# Fitting a nanobody to a mosquito sulfur carrier protein

How does a binder cover a surface that is partly oily and partly polar? The site here, on the molybdopterin synthase sulfur carrier subunit from Anopheles gambiae, mixes hydrophobic side chains with charged groups and exposed loop backbone. Burying the oily parts is generally favorable, but any polar group stripped of water needs a new partner.

We compare a series of nanobody variants, each against the best design so far, called the parent sequence. The structures and binding effects may be plausible, but all are computed rather than measured.

Target sequence: MSNTDSVRVKLLFFAKSRELAGVSGTDDFLVPHAEIKCSELLDLICNRYNLSIIRNNVILAHNEQYCADLSETIRIRNGDELAVIPPISGG

Starting nanobody: QLQLVESGGGLVQAGGSLRLSCTASGSTNAMGWFRQGPGKEREFVAVIQLAGGETYYVDSVKGRFTISRDNAKNTLYLQMNSLKSEDTAVYYCAASRSSPLEFDYWGKGTRVTVSS

Modelled complex:
């Protein structure tokens, strides 16, 4: 069942990531696999929302928990929340 | 008004170690260390969520730097080992109070200079 593993999530952008993405987020972002490597997930987001220039400077969070190691696989459920947290430019 | 007071910066030879400290005047949801090197954008170094203790390190410091906190003293630490010249920067303590997703409070910074 190839498509039964995909999930739809809420995605949030802040500060520099919001500026580059041009939106504050989406309520309907498709993740192709419920078990997915954090690095792959971050790549999908950055490629979709034109964030590749800051890809190495952002923190990915899942339900307000940081993905501490991008090589780790996490389990995502429908309705979960992802966030792309950039470093904040000085004031 | 949350206040963050940093200490521990200084001049150190490459390969050496330093420990940075940051004391917060009130409760926080997350705290972290950020740095700005000469002519560079500010970047994450290490962050910690106070609930659950989840941590994140930028790749360039993994295995060399350790973030920790003392809950009783409301103090954040950064242990910096095997320092390199590229670690030279002003290091800022930062905190969030409402959500671990945005760092709204910042210290004045402490300078770390790594000489070869």
């Amino acid at each position: 069942m190839s498509n039964t593993d995909s999930v739809r999530v809420k995605l949030l952008f802040f500060a520099k990531s919001r500026e580059l993405a041009g939106v504050s987020g989406t309520d309907d972002f498709l993740v192709p696999h419920a078990e997915i490597k954090c690095s792959e997930l971050l790549d999908l987001i950055c490629n979709r929302y034109n964030l590749s220039i800051i890809r190495n400077n952002v923190i990915l969070a899942h339900n307000e928990q940081y993905c501490a190691d991008l090589s780790e696989t996490i389990r995502i459920r429908n309705g979960d929340e992802l966030a792309v947290i950039p470093p904040i430019s000085g004031g | 008004q949350l206040q963050l007071v940093e200490s521990g910066g200084g001049l150190v030879q490459a390969g050496g170690s330093l420990r940075l400290s940051c004391t917060a005047s009130g409760s926080t949801n997350a705290m972290g260390w950020f740095r700005q090197g000469p002519g560079k954008e500010r970047e994450f170094v290490a962050v910690i969520q106070l609930a659950g203790g989840e941590t994140y390190y930028v790749d360039s410091v993994k295995g060399r730097f350790t973030i920790s906190r003392d809950n009783a003293k409301n103090t954040l630490y950064l242990q910096m080992n095997s320092l390199k010249s590229e670690d030279t920067a002003v290091y800022y303590c930062a905190a969030s109070r409402s959500s671990p997703l945005e760092f709204d409070y910042w210290g004045k910074g402490t300078r770390v200079t790594v000489s070869s």

Residues are numbered sequentially along each chain, not by an antibody scheme.

## CDR2 and its surroundings

What does the charge reversal Glu54Arg do in CDR2, the nanobody's second binding loop?

Result: The swap is predicted to improve binding. Glu54 only grazes the target's Gln65 and Tyr66. Arg54 rests against Gln65, hydrogen bonds to the Tyr66 backbone and forms a salt bridge with target Glu72, so a long, positive side chain seems to suit this acidic neighborhood. Elsewhere, binder Arg42 and Phe44 gain backbone hydrogen bonds to target Asn57, while binder Tyr56 loses its bond to target Val58. Arg54 is carried forward.

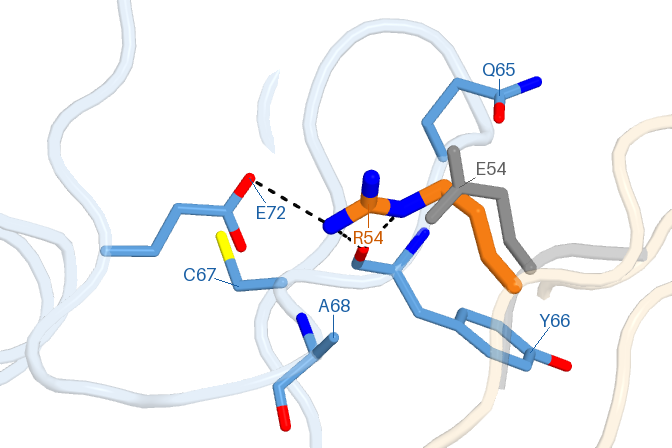
Glu54Arg beside target Gln65, Tyr66 and Glu72, with the old side chain gray, the new one orange and target residues blue. The close-ups each come from a single predicted structure, whose polar contacts are dashed; the text counts only contacts that most of the models share.

How do Gly52Asn and Thr55Leu fare together in the same loop?

Result: Predicted affinity is higher, and both swaps join the parent sequence. Asn52 brushes target Gln65, whereas glycine has no steady contact, and position 55 only skims target Ala68 before and after. Such light contacts do not explain the gain, and neither swap can take the credit alone.

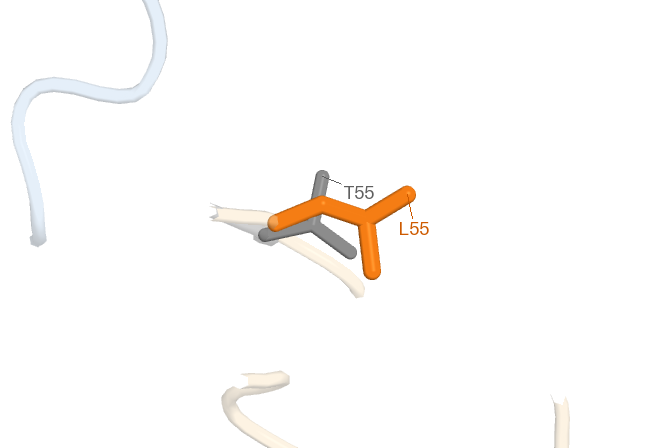
Thr55Leu, with no target residue close enough to draw.

What if that leucine is trimmed by Leu55Ala?

Result: The swap is predicted to be harmless but no improvement, so Leu55 stays. Alanine grazes target Ala68 just as leucine does. Despite a few shifted contacts elsewhere, bulk at this position appears to matter little.

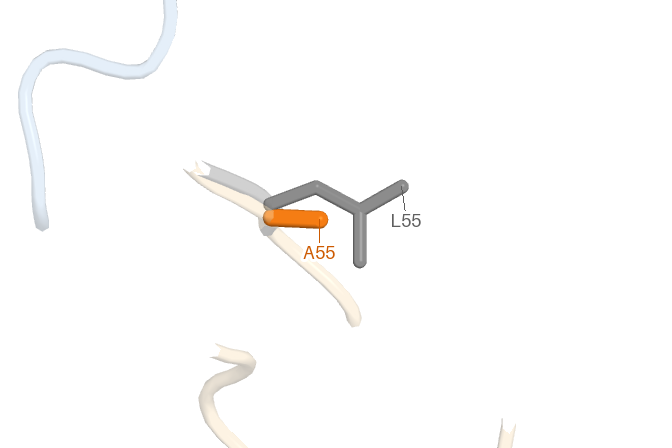
Leu55Ala, with no target residue near enough to show.

What follows from pairing Arg54Tyr with Pro100Leu in CDR3, the third binding loop?

Result: The pair is predicted to be severely damaging and is dropped. No reliable bound arrangement emerges, so only the old contacts can guide us. Tyrosine cannot reproduce the salt bridge to target Glu72, and leucine replaces a rigid ring that sits against target Glu64 and Tyr66. Either loss, or both, could be responsible.

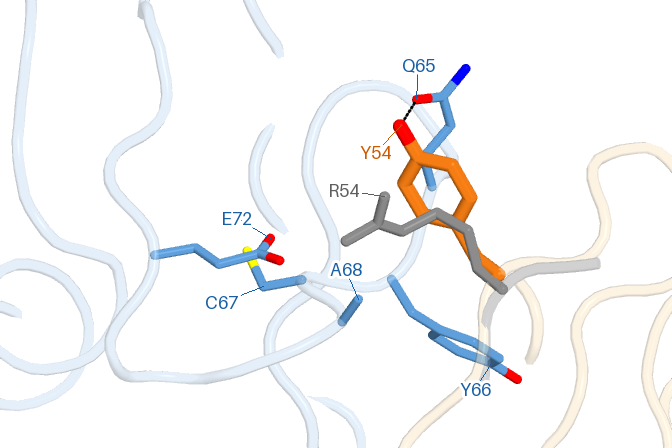
Arg54Tyr with target Gln65, Tyr66 and Glu72.

How does the start of CDR2 respond to Gln49Trp?

Result: Predicted affinity is far lower, and Gln49 stays. The glutamine hydrogen bonds to the backbone of target Glu64 and Tyr66 and also lies against Tyr66. With tryptophan, the nanobody cannot be placed with confidence. The large ring probably fits poorly, and it lacks an amide's ability to both donate and accept hydrogen bonds.

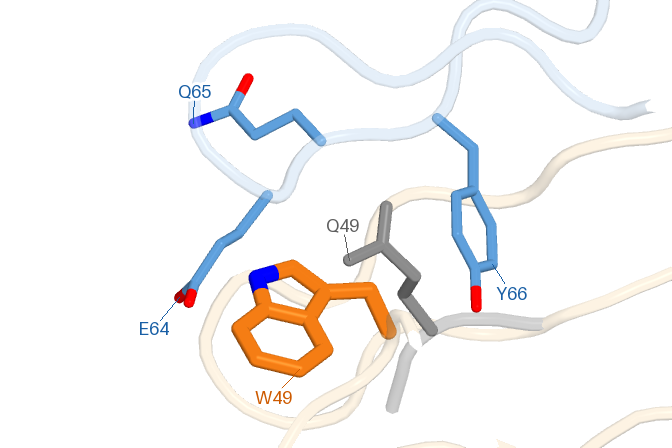
Gln49Trp with target Glu64, Gln65 and Tyr66.

What about Leu50Thr, one residue along?

Result: This swap is predicted to be tolerated, with no advantage, and is not kept. Neither side chain touches the target steadily, which may explain the indifference. Binder Arg54 loses its contact with target Gln65 at no apparent cost.

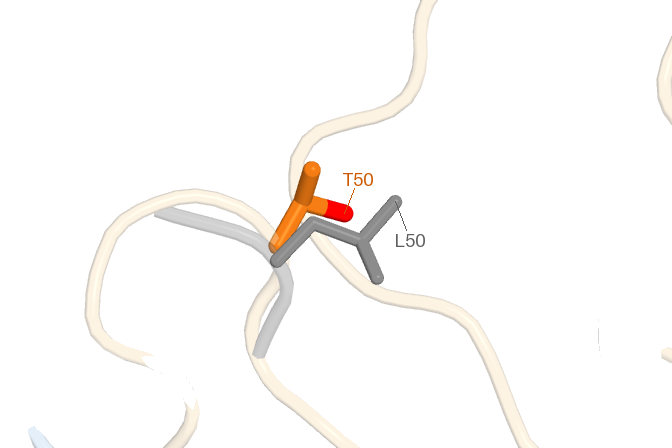
Leu50Thr, with no target residue within drawing distance.

What happens when Arg54Asn puts a short, neutral side chain in CDR2?

Result: It is expected to hurt, though with some doubt, and Arg54 remains. Asparagine keeps the hydrogen bond to the target's Tyr66 backbone but gives up Gln65 and Glu72, while binder Trp106 gains a bond to the backbone of target Ile88. Since the previous variant sheds the Gln65 contact harmlessly, the missing salt bridge is the likelier cost.

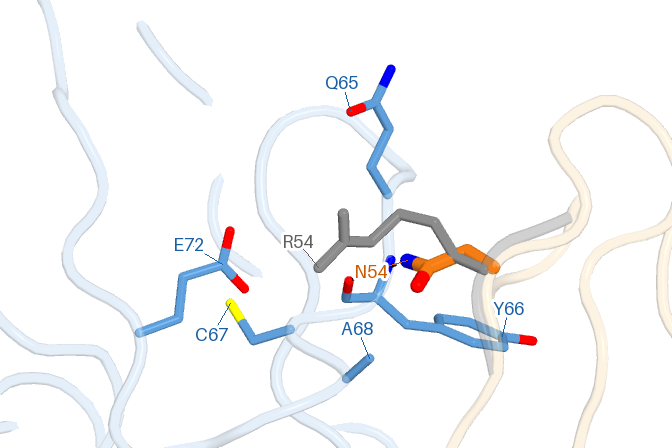
Arg54Asn with target Gln65, Tyr66 and Glu72.

Does moving a side-chain branch with Leu55Ile change anything?

Result: Predicted affinity is about the same, and the parent sequence stands. Isoleucine also just skims target Ala68, and a new hydrogen bond from binder Arg42 to the target's Ile88 backbone brings no evident benefit. Leucine, alanine and isoleucine look interchangeable here.

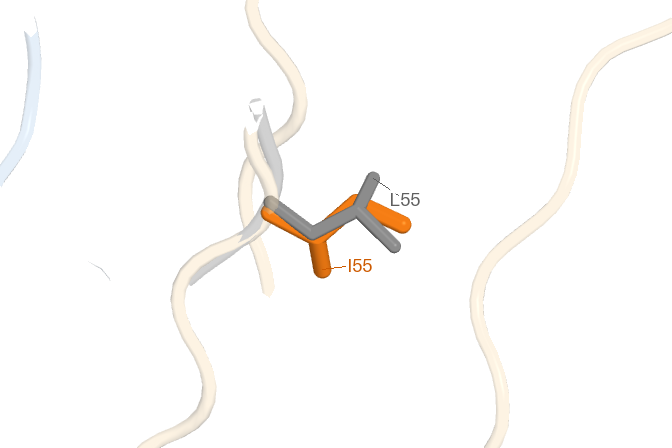
Leu55Ile, with no target residue close enough to appear.

## CDR3 and the flanks of CDR2

What does shortening an acidic CDR3 side chain with Glu102Asp do?

Result: The swap is predicted to impair binding and is set aside. Glu102 leans on target Phe14, whereas Asp102 leaves that ring and only brushes target Ile88. The charge is unchanged, so glutamate's extra methylene probably supplies the reach needed for Phe14.

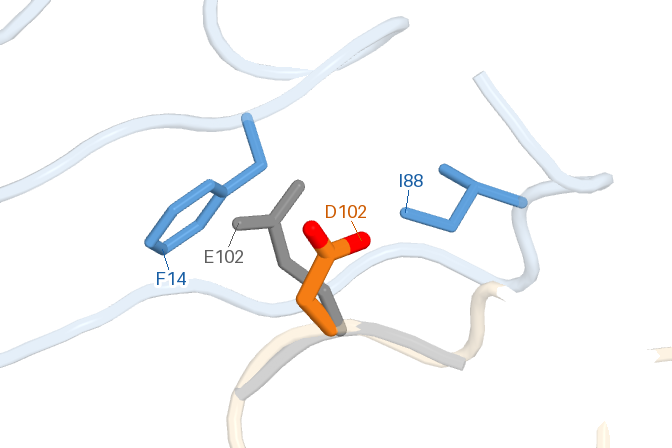
Glu102Asp with target Phe14 and Ile88.

How does CDR3 take Ser99Asn together with Pro100Met?

Result: The combination is predicted to be very harmful and is not adopted. In the parent sequence, Ser99 hardly meets target Glu64, while Pro100 nestles against Glu64 and Tyr66 and hydrogen bonds to Tyr66 through its backbone. The variant has no dependable modelled placement. Both variants that replace Pro100 fare badly, hinting that proline holds the loop in shape, but each carries a second swap.

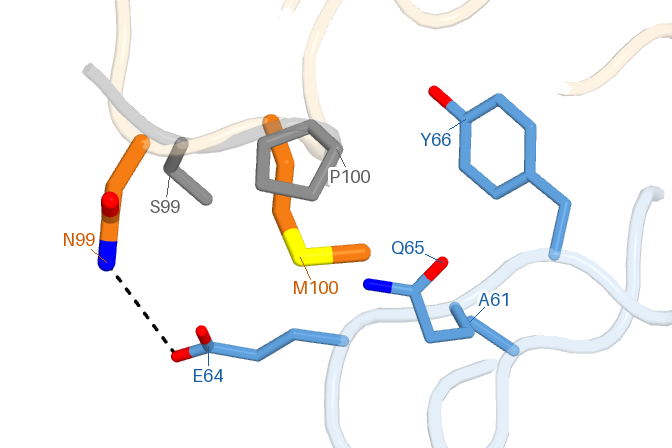
Ser99Asn and Pro100Met with target Ala61, Glu64, Gln65 and Tyr66.

What if Tyr56Asn removes a ring just after CDR2 while Glu102Trp adds one to CDR3?

Result: Predicted affinity is lower, so neither is kept. Asn56 preserves tyrosine's contact with target Ile59 and adds a hydrogen bond to the target's Cys67 backbone, but Trp102 scarcely touches Phe14. Binder Phe34 also parts from target Pro87, and both backbone bonds to target Asn57 disappear. The weakened Phe14 contact echoes the aspartate variant, although the two swaps cannot be separated.

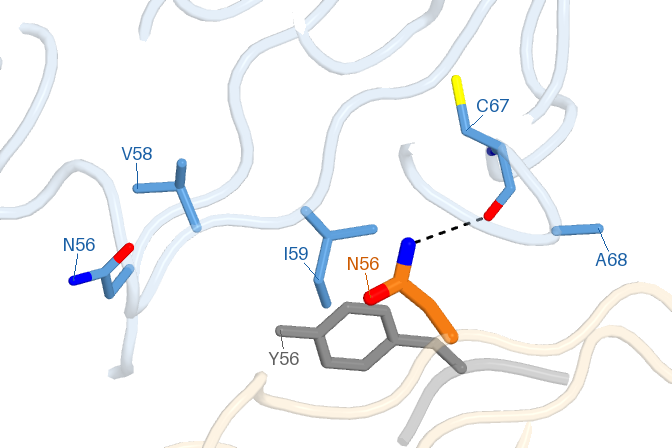
Binder swap Tyr56Asn with target Val58, Ile59 and Cys67.

How does a positive charge at the start of CDR2 fare, with Gln49Arg?

Result: It is predicted to be damaging, and glutamine stays. The nanobody settles in a different position, where Arg49 forms a salt bridge with target Glu81 but lies near the like charge of target Lys10. Glutamine's two bonds to the target backbone are gone. The new salt bridge apparently cannot repay these costs.

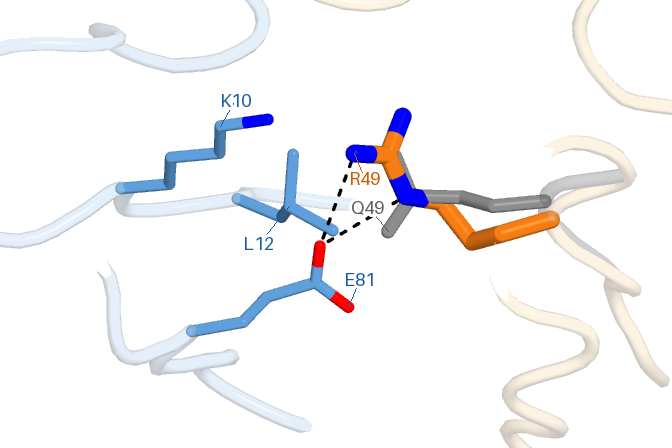
Gln49Arg with target Lys10, Leu12 and Glu81, the old binder laid onto the new pose.

What is the effect of removing a CDR3 charge with Glu102Val?

Result: The swap is predicted to be tolerated without a gain, so Glu102 is retained. Valine still presses against target Phe14, while binder Asp104 and Trp106 pick up contacts with target Gly91 and Ser89, respectively. Across the four residues seen at position 102, contact with Phe14 seems to matter more than charge.

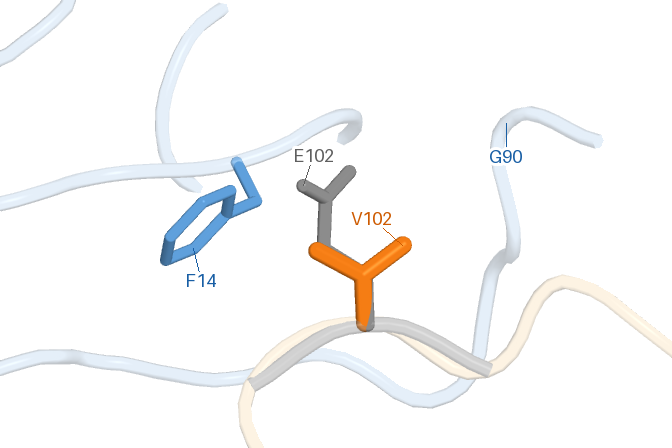
Glu102Val with target Phe14 and Gly90.

## The framework and the rim

What does one extra carbon do in the framework swap Val47Leu?

Result: It is expected to hurt, and Val47 stays. Both side chains sit against target Ile59 and Tyr66, but with leucine, binder Phe44 loses its backbone bond to target Asn57, while binder Arg42 gains a bond to target Ser89. The larger side chain may nudge the neighboring framework out of its best fit.

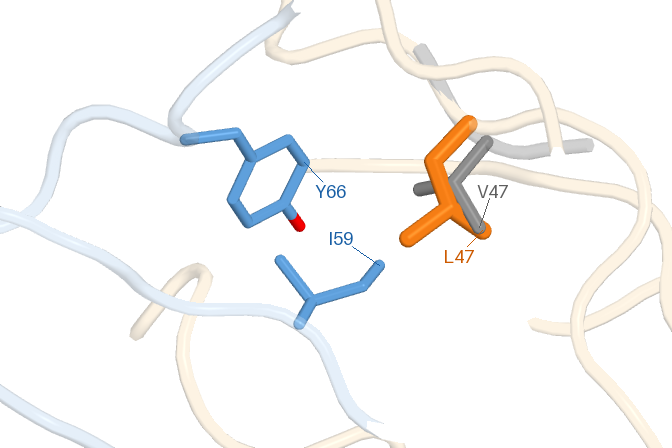
Val47Leu with target Ile59 and Tyr66.

What about Asn29Arg in CDR1, the first binding loop?

Result: The swap is predicted to be slightly advantageous and enters the parent sequence. Asn29 has no lasting contact with the target, whereas Arg29 forms a salt bridge with target Glu64. The gain may be small because water competes with ion pairs at the edge of an interface.

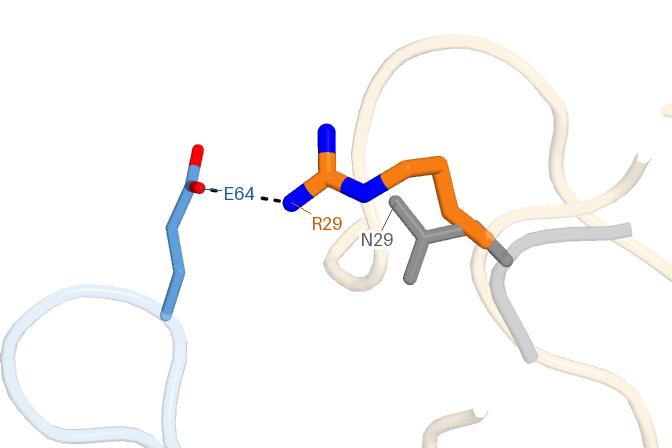
Asn29Arg with target Glu64.

And how does an arginine fare in CDR2, with Ala51Arg?

Result: Predicted affinity is essentially unchanged, and Ala51 is kept. Neither residue makes steady contact with the target. Added positive charge seems to offer little without a partner in reach.

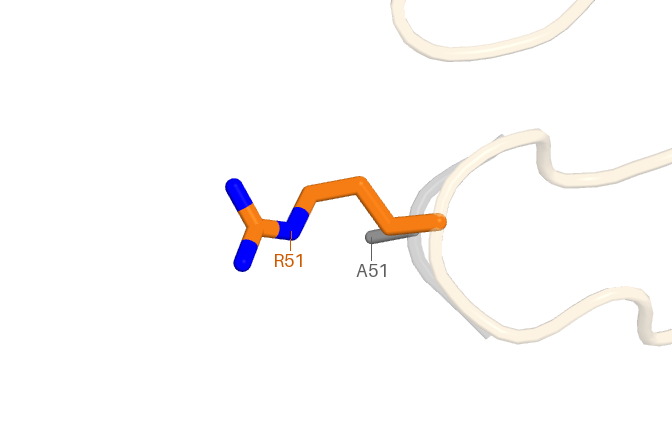
Ala51Arg, with no target residue near enough to draw.

## The whole interface

The best design carries Asn29Arg, Gly52Asn, Glu54Arg and Thr55Leu. Its predicted binding is far better than that of the starting nanobody, with moderate confidence in the modelled interface.

Final sequence: QLQLVESGGGLVQAGGSLRLSCTASGSTRAMGWFRQGPGKEREFVAVIQLANGRLYYVDSVKGRFTISRDNAKNTLYLQMNSLKSEDTAVYYCAASRSSPLEFDYWGKGTRVTVSS

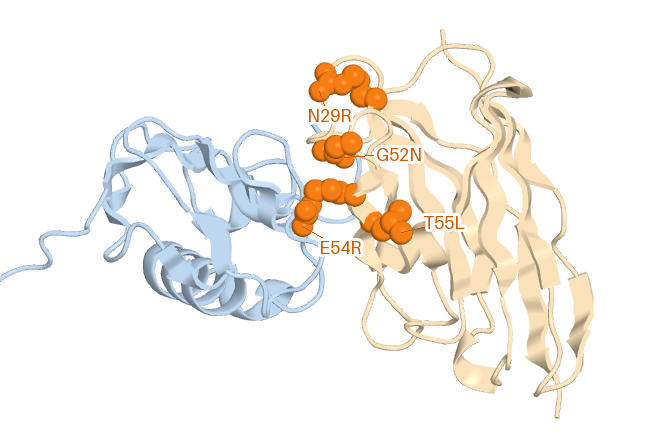
The final complex, with the target pale blue, the binder pale orange and side chains that differ from the start as orange spheres.

The predictions favor a snug hydrophobic center. Binder Phe44 covers target Ile59, Ile85 and neighboring residues, Phe34 meets target Pro87, and Leu101 lies against target Phe14, Ala83 and Ile85, although no variant tests these three binder positions. Alongside them, valine is preferred to leucine at 47, and position 102 needs a side chain that rests on Phe14, such as glutamate or valine.

Around that center, they favor well-placed polar partners: Gln49 for the backbone of target Glu64 and Tyr66, Arg54 for target Glu72 and, more modestly, Arg29 for Glu64. Binder positions 50, 51 and 55 have some freedom. The predictions argue against tryptophan or arginine at 49, aspartate at 102 and probably the loss of positive charge at 54. On the evidence of paired swaps, Pro100 is also best left in place.